# Mutating a nanobody against an Actinomycetes methyltransferase

The target is a methyltransferase from Actinomycetes.

Target sequence: MSNTRQTTSNSHVAPEHHLTGHRWVAMGPAGALGSVHSVEGGFTFKLLTDDGYRGVYPTLDVAQSALYAALLPGSEWPEFREH

Starting nanobody: EVQLVESGGGLVKPGGSLRLSCAASGFRIGDPINAWFRQAPGKEREFVSAILSAGFTKYADSVKGRFTISRDNAKNSLYLQMNSLRAEDTAVYYCAALDVDIFVLDVGDDIVWGQGTLVTVSS

Predicted starting complex, target first:
């Protein structure tokens, strides 16, 4: 029973297994910066430079704000393009 | 221990004003995002407004020009000034503090929620 950690231990950043297919690409002046995806329970985001997705946010507006808040200071608000 | 507590809700006539407050305890607000959401009976919770650590503000289209979000770091509190209220603004209003550095897909790991305060706009 002490191997419960192995069965529950995908404790490293998990890849996105619950994406529902809706996505929005965040576009900056020089190209794509990241994306927002719908998931069960809300929306998640990923910067282009991230290895995995960040958080689950209750609405698209807040997920977009979260993506923006994770950009370098002084960044402009991205143009989000639905796909 | 970590809490957000809303207050200032109530009954108001259309065209009236209310100011909601949200006091944080157990942590400091302001970084990276503080927000207001609302939920009307039978509807999904919807975004109202957010303020980011740099002071950038965002509003849902339905409230733009009527609602103003603000933060008082000394009082560790978030506010929502609501003017020109309409019947469709009737909802339970929630404040939230959101993190952006949580690399997991569990609902609620990136958000601290308040208990909500009811706003009723009745014609």

Every structure here is computed, and every effect comes from comparing predicted interfaces, not from measurement.

## CDR3 and the target's strand region

Q: What do tryptophan in place of Asp99 and asparagine in place of Leu105 in the nanobody (numbered sequentially along each chain) do to affinity?

A: They reduce predicted affinity. In the starting design, our first baseline, Asp99 makes a backbone hydrogen bond to target Tyr57, and Leu105 rests against target Thr44 and Val56. The variant cannot be placed reliably, so either CDR3 mutation could be responsible. Neither is kept.

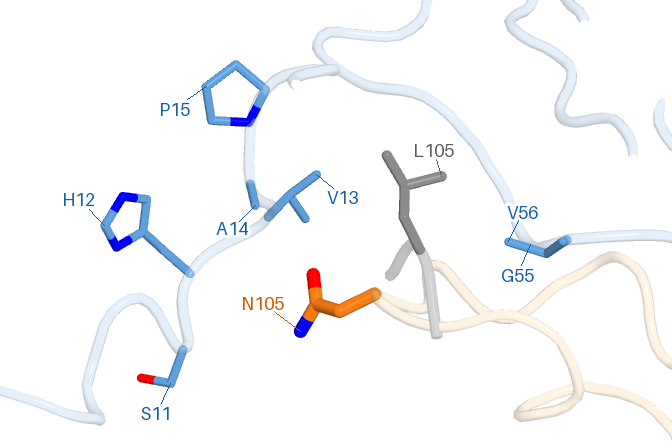
Asparagine (orange) in place of Leu105 (gray), overlaid on the earlier pose, with target residues including Pro15, Gly55 and Val56 in blue. Here and below, any dashes link polar atoms that lie close in one sampled model; the discussion ignores those that don't recur across predictions.

Q: With tyrosine in place of Phe103, does the nanobody still hold onto the target as well as before?

A: No, it is predicted to hold on less well. Phe103, in CDR3, lies against target Asp50 and Arg54. Tyrosine adds only a hydroxyl, which may be awkward to accommodate here, but the variant's placement is too uncertain to show a cause. Phenylalanine stays.

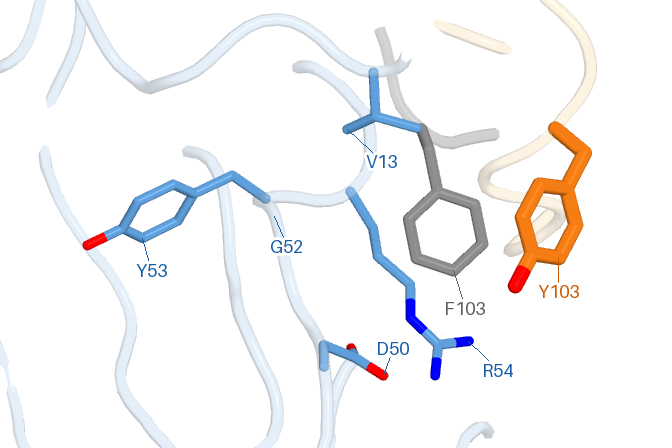
Tyrosine in place of Phe103, overlaid on the earlier pose, with target Asp50, Gly52, Tyr53 and Arg54.

Q: Does combining tyrosine in place of Asp106, arginine in place of Val107 and methionine in place of Asp110 sacrifice binding strength?

A: Yes, predicted strength is sacrificed. In this stretch of CDR3, Asp106 only grazes target Val56, while Val107 meets target Gly41 and Val56. Asp110 lies along target Gly55 to Tyr57 and hydrogen-bonds to the Val56 backbone. Methionine is unlikely to reproduce that bond, but the trial gives no dependable structure and cannot separate the mutations. The baseline stands.

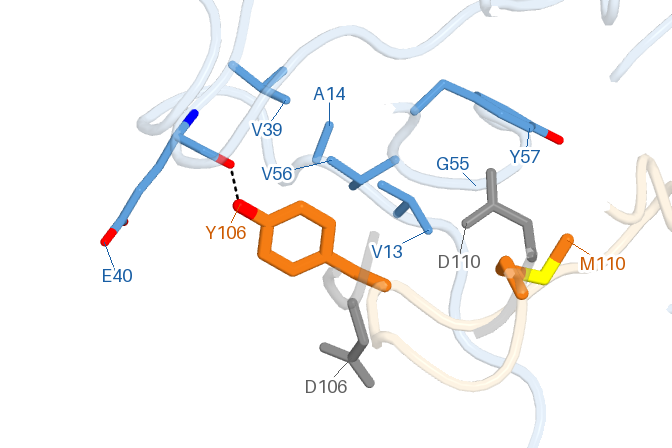
Methionine in place of Asp110 and tyrosine in place of Asp106, with target residues including Val39, Gly55, Val56 and Tyr57.

Q: What do isoleucine in place of Leu52 and tyrosine in place of Val100 do to affinity?

A: They greatly reduce predicted affinity. Leu52, in CDR2, touches Tyr68 and Ala69 on a target helix. Val100, in CDR3, makes a backbone hydrogen bond to target Arg54 and nestles against target Ala66 and Ala70. A tyrosine ring may be too large for that space, though there is no reliable complex to confirm it, and isoleucine may contribute. Both are discarded.

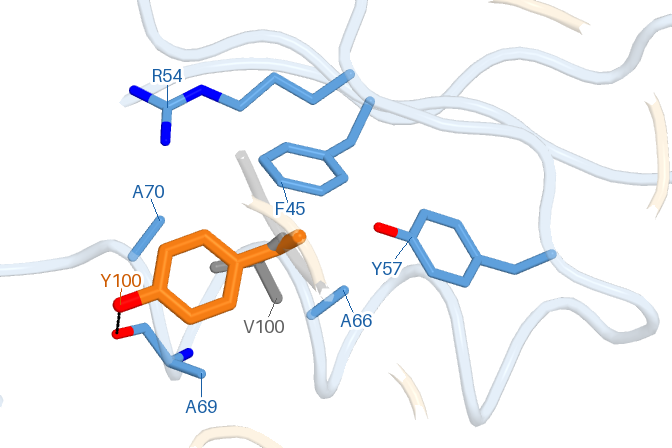
Tyrosine in place of Val100, with target residues including Arg54, Ala66 and Ala70.

Q: With asparagine in place of Asp110, does the nanobody hold on as well as before?

A: Yes, and it is predicted to hold even better. Asn110 keeps the hydrogen bond to the target's Val56 backbone and still meets target Gly55 and Tyr57. It no longer packs against Val56, and framework Phe47 loses touch with target Val62. These contacts do not explain the gain, but a neutral amide may be easier to bury than a charged carboxylate. Asn110 enters the baseline.

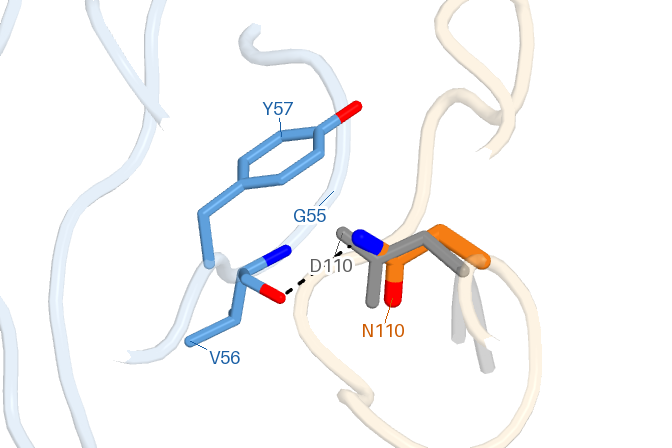
Asparagine in place of Asp110, with target Gly55, Val56 and Tyr57.

## CDR1, CDR2 and the target's helix

Q: Does combining threonine in place of Ile33, tryptophan in place of Phe56 and glutamate in place of Asp106 sacrifice binding strength?

A: Yes, a great deal of predicted strength is lost. Ile33, in CDR1, covers Ser65, Ala66 and Ala69 on the target's helix. Phe56, in CDR2, meets target Trp77, and Asp106 just brushes target Val56. Smaller, more polar threonine might cover the alanines poorly, but the variant has no trustworthy placement and any of the mutations could matter. None is kept.

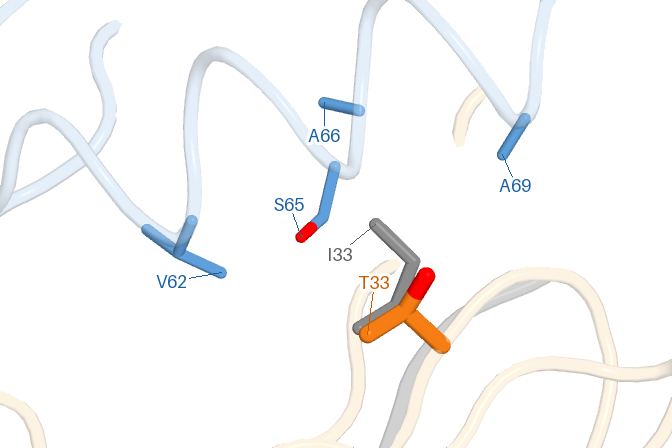
Threonine in place of Ile33, overlaid on the earlier pose, with target Val62, Ser65, Ala66 and Ala69.

Q: What does tyrosine in place of Ile33 do to affinity on its own?

A: It sharply reduces predicted affinity. The target residues beneath Ile33, namely Ser65, Ala66 and Ala69, have short side chains that let the helix come close. A large, rigid ring probably does not fit, although no clear binding arrangement emerges to show this. The baseline keeps isoleucine.

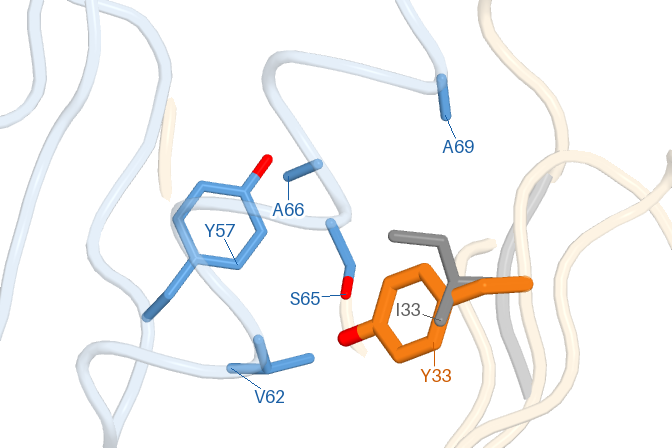
Tyrosine in place of Ile33, overlaid on the earlier pose, with target residues including Ser65, Ala66 and Ala69.

Q: Does the variant with methionine in place of Leu52 hold onto the target as well as before?

A: Yes, it is predicted to hold about as well. Leucine touches target Tyr68 and Ala69. Methionine keeps Tyr68 and trades Ala69 for target Ser65 and Trp77, while nanobody Phe47 regains target Val62. The site seems to accept either hydrophobic chain, and with no clear gain, leucine stays.

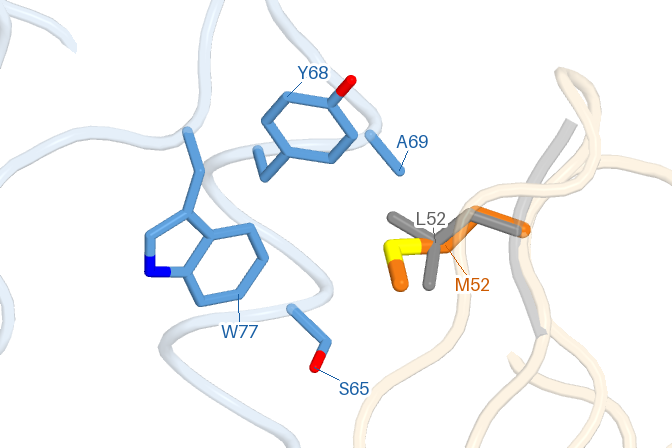
Methionine in place of Leu52, with the old binder overlaid on the new pose beside target Ser65, Tyr68, Ala69 and Trp77.

## The CDR3 backbone and its neighboring side chains

Q: Does combining phenylalanine in place of Leu98, isoleucine in place of Phe103 and glutamate in place of Leu105 sacrifice binding strength?

A: Yes, predicted strength falls steeply. In the baseline, Leu98 meets target Tyr57 and Val62, Phe103 meets target Asp50 and Arg54, and Leu105 meets target Thr44 and Val56. Removing the ring at 103 or putting a charge at 105 could be costly, but the variant's position is unresolved and no mutation is isolated. The baseline is unchanged.

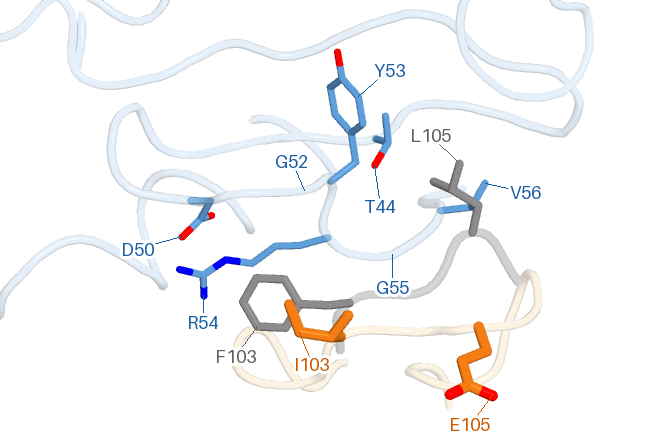
Isoleucine in place of Phe103 and glutamate in place of Leu105, overlaid on the earlier pose, with target residues including Thr44, Asp50, Arg54 and Val56.

Q: What does glycine in place of Val104 do to affinity?

A: It raises predicted affinity. The Val104 backbone hydrogen-bonds to that of target Gly55. Glycine keeps this bond and adds one to the backbone of target Tyr53, though nanobody Asn110 loses contact with Gly55. Lacking a side chain, glycine can adopt angles that valine resists, which probably lets the two backbones pair more fully. Gly104 is carried forward.

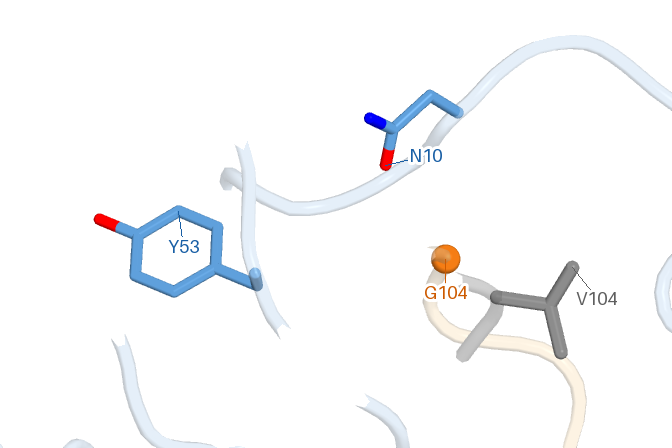
Glycine in place of Val104, with the old binder overlaid on the new pose beside target Asn10 and Tyr53.

Q: With phenylalanine in place of Leu98, arginine in place of Asp99 and phenylalanine in place of Leu105, does the nanobody hold on as well as before?

A: Yes, and the modelled hold is even better. Where Leu105 met target Thr44 and Val56, Phe105 reaches target Pro15, His18, Val39, Thr44 and Tyr53. Phe98 adds target Pro58 to Tyr57 and Val62, and Arg99 preserves the backbone bond to Tyr57. Elsewhere in the nanobody, Phe103 gains target Gly52, Asp101 loses its salt bridge to target Arg54, and Ile111 leaves target Pro58. Broader aromatic packing plausibly outweighs those losses, though no single mutation can be credited. All three join the baseline.

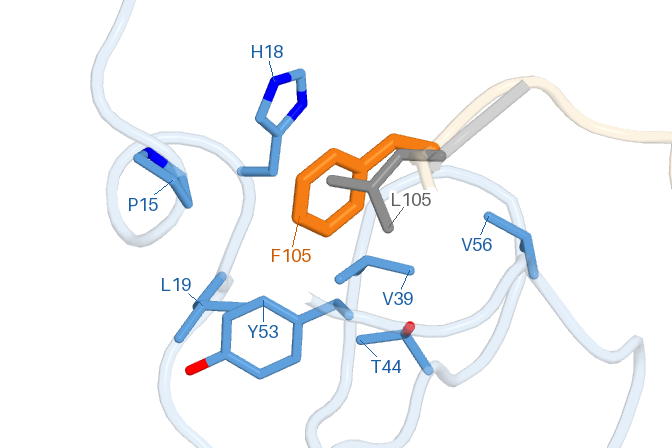
Phenylalanine in place of Leu105, with target residues including Pro15, His18, Val39, Thr44 and Tyr53.

Q: Does isoleucine in place of Phe98 sacrifice binding strength?

A: Yes, predicted strength drops. Isoleucine still touches target Tyr57 and Val62 but misses Pro58. Nanobody Ile111 returns to that proline and Asn110 gains a hydrogen bond to target Tyr57, without making up the difference. Aromatic faces sit well against proline rings, which may explain the preference. Phe98 stays.

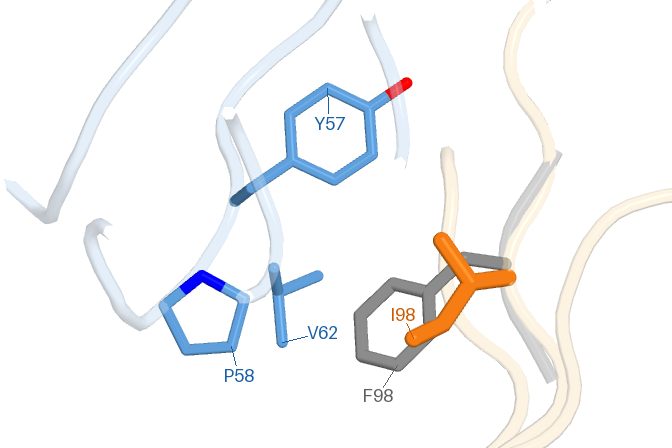
Isoleucine in place of Phe98, with target Tyr57, Pro58 and Val62.

## Contacts across the three loops

Q: What do leucine in place of Ile33, aspartate in place of Arg99 and serine in place of Phe105 do to affinity?

A: They greatly reduce predicted affinity. Ser105 gives up the ring's whole patch and only skims target Gly55 and Val56. Leu33 trades target Ala69 for Val62, and Asp99 keeps the backbone bond to target Tyr57. Elsewhere in the nanobody, Asp101 regains its salt bridge to target Arg54, Lys58 loses one to target Asp61, and Asn110 shifts its packing from target Tyr57 to Gly55. Losing the ring is the likeliest cause, though it is not isolated here. The variant is set aside.

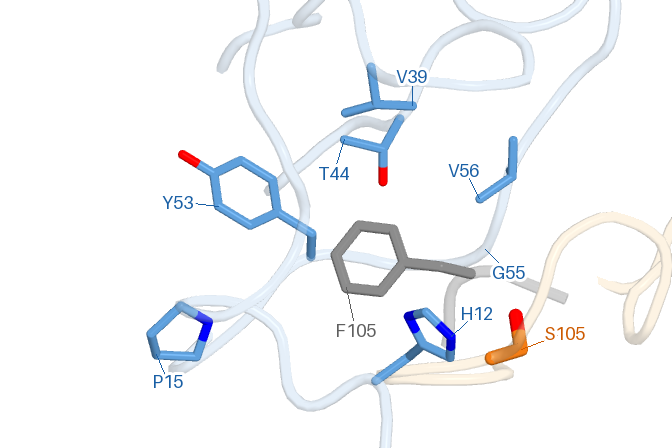
Serine in place of Phe105, with target residues including Val39, Thr44, Tyr53, Gly55 and Val56.

Q: With leucine in place of Ile33 and arginine in place of Lys58, does the nanobody hold on as well as before?

A: Yes, it is expected to hold even better. Lys58, in CDR2, forms a salt bridge with target Asp61 and leans on target Trp77. Arginine keeps both and adds hydrogen bonds to the target's Ser65 and Asp61 backbone, as its broad guanidinium group can serve several partners. Leu33 again swaps target Ala69 for Val62, while nanobody Phe56 gains target Tyr68 and Phe47 loses target Val62. The new bonds may explain the gain, but leucine's share is unknown. Both mutations are kept.

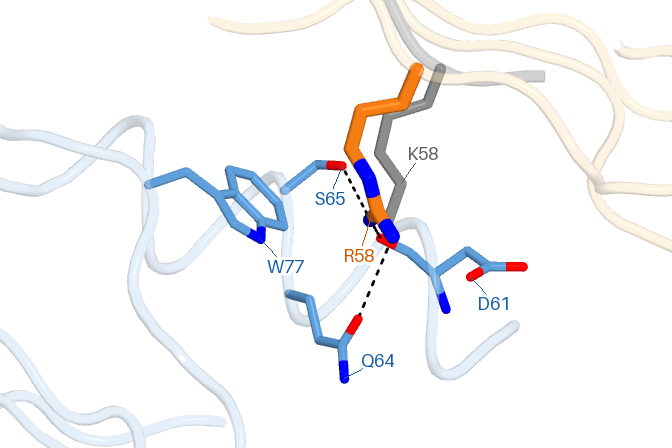
Arginine in place of Lys58, with target Asp61, Gln64, Ser65 and Trp77.

Q: Does combining tyrosine in place of Leu33, tyrosine in place of Gly104 and lysine in place of Phe105 sacrifice binding strength?

A: Yes, the predicted loss is large. Leu33 fits against target Val62, Ser65 and Ala66, and Gly104 pairs with the target backbone at Tyr53 and Gly55. Phe105 now sits among target His18, Leu19, Val39, Thr44 and Tyr53. No credible complex emerges for the variant, but tyrosine at 33 has already fared badly alone, and bulk at 104 or charge at 105 may add to the damage. The baseline stands.

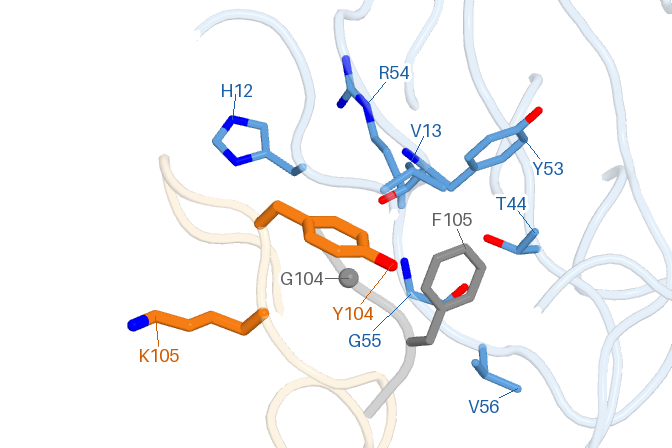
Lysine in place of Phe105 and tyrosine in place of Gly104, overlaid on the earlier pose, with target residues including Thr44, Tyr53 and Gly55.

## CDR3 around target Tyr53 and Gly55

Q: What does aspartate in place of Phe105 do to affinity?

A: It reduces predicted affinity. Aspartate leaves the patch formed by target His18, Leu19, Val39, Thr44 and Tyr53, making only glancing contact with target Gly55 and Val56. Nanobody Phe103 loses target Gly52, while Val100 gains target Ala69. This single mutation suggests that a short, charged group cannot replace a ring on this largely nonpolar surface. Phe105 stays.

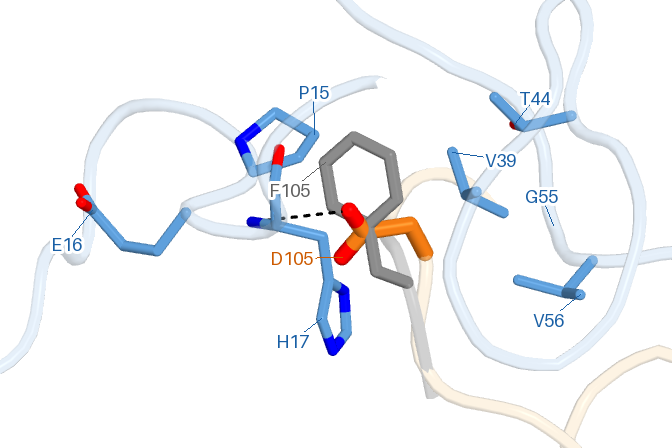
Aspartate in place of Phe105, with target residues including Val39, Thr44, Gly55 and Val56.

Q: With glutamine in place of Ile102, tyrosine in place of Gly104 and phenylalanine in place of Asn110, does the nanobody hold on as well as before?

A: No, it is predicted to hold on far less well. Ile102 bonds to the target backbone at Gly55, and Gly104 at Tyr53 and Gly55, but neither replacement keeps a stable contact. Phe110 touches target Gly55, giving up asparagine's bond to Val56 and contact with Tyr57. The nanobody shifts: Arg99 and Val100 lose their backbone bonds to target Tyr57 and Arg54, and Val100 leaves target Ala66. New packing of Phe47 against target Val62 and Arg58 against target Asp61 does not compensate. Together the mutations seem to undo CDR3's backbone pairing, and none is kept.

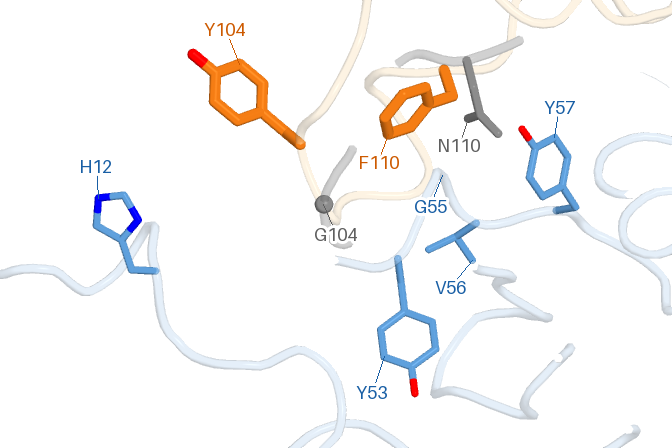
Phenylalanine in place of Asn110 and tyrosine in place of Gly104, with target residues including Tyr53, Gly55, Val56 and Tyr57.

## The whole interface

The best design carries Leu33, Arg58, Phe98, Arg99, Gly104, Phe105 and Asn110, and is predicted to bind far better than the starting nanobody.

Final sequence: EVQLVESGGGLVKPGGSLRLSCAASGFRIGDPLNAWFRQAPGKEREFVSAILSAGFTRYADSVKGRFTISRDNAKNSLYLQMNSLRAEDTAVYYCAAFRVDIFGFDVGDNIVWGQGTLVTVSS

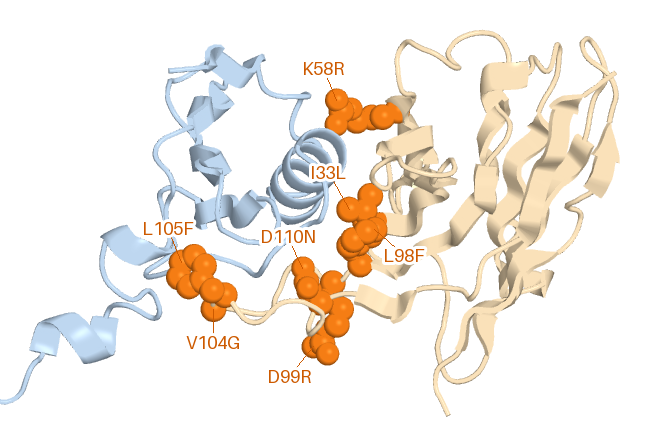
The final complex, with the target in pale blue, the binder in pale orange and the side chains that differ from the start as orange spheres.

The predictions favor a CDR3 that hydrogen-bonds along target Tyr53 to Tyr57 through its backbone at 99, 100, 102 and 104, helped by glycine at 104 and a neutral amide at 110. They favor phenylalanine at 98 against target Pro58, at 103 against target Asp50 and Arg54, and at 105 in the patch around target Val39 and Tyr53.

Along the target's helix, the favored binder has medium-sized aliphatic side chains at 33, 52 and 100, with arginine at 58 reaching target Asp61 and Ser65. The nanobody's Phe56 covers target Tyr68 and Trp77, while framework Phe37, Phe47 and Trp113, which no trial varies, supply packing between target Pro58 and Val62.

The predictions most clearly disfavor tyrosine at binder positions 33 and 103, isoleucine at 98 and aspartate at 105. Bulky replacements at 100, 104 and 110, and other polar residues at 105, also look best avoided, though that evidence comes only from combined mutations.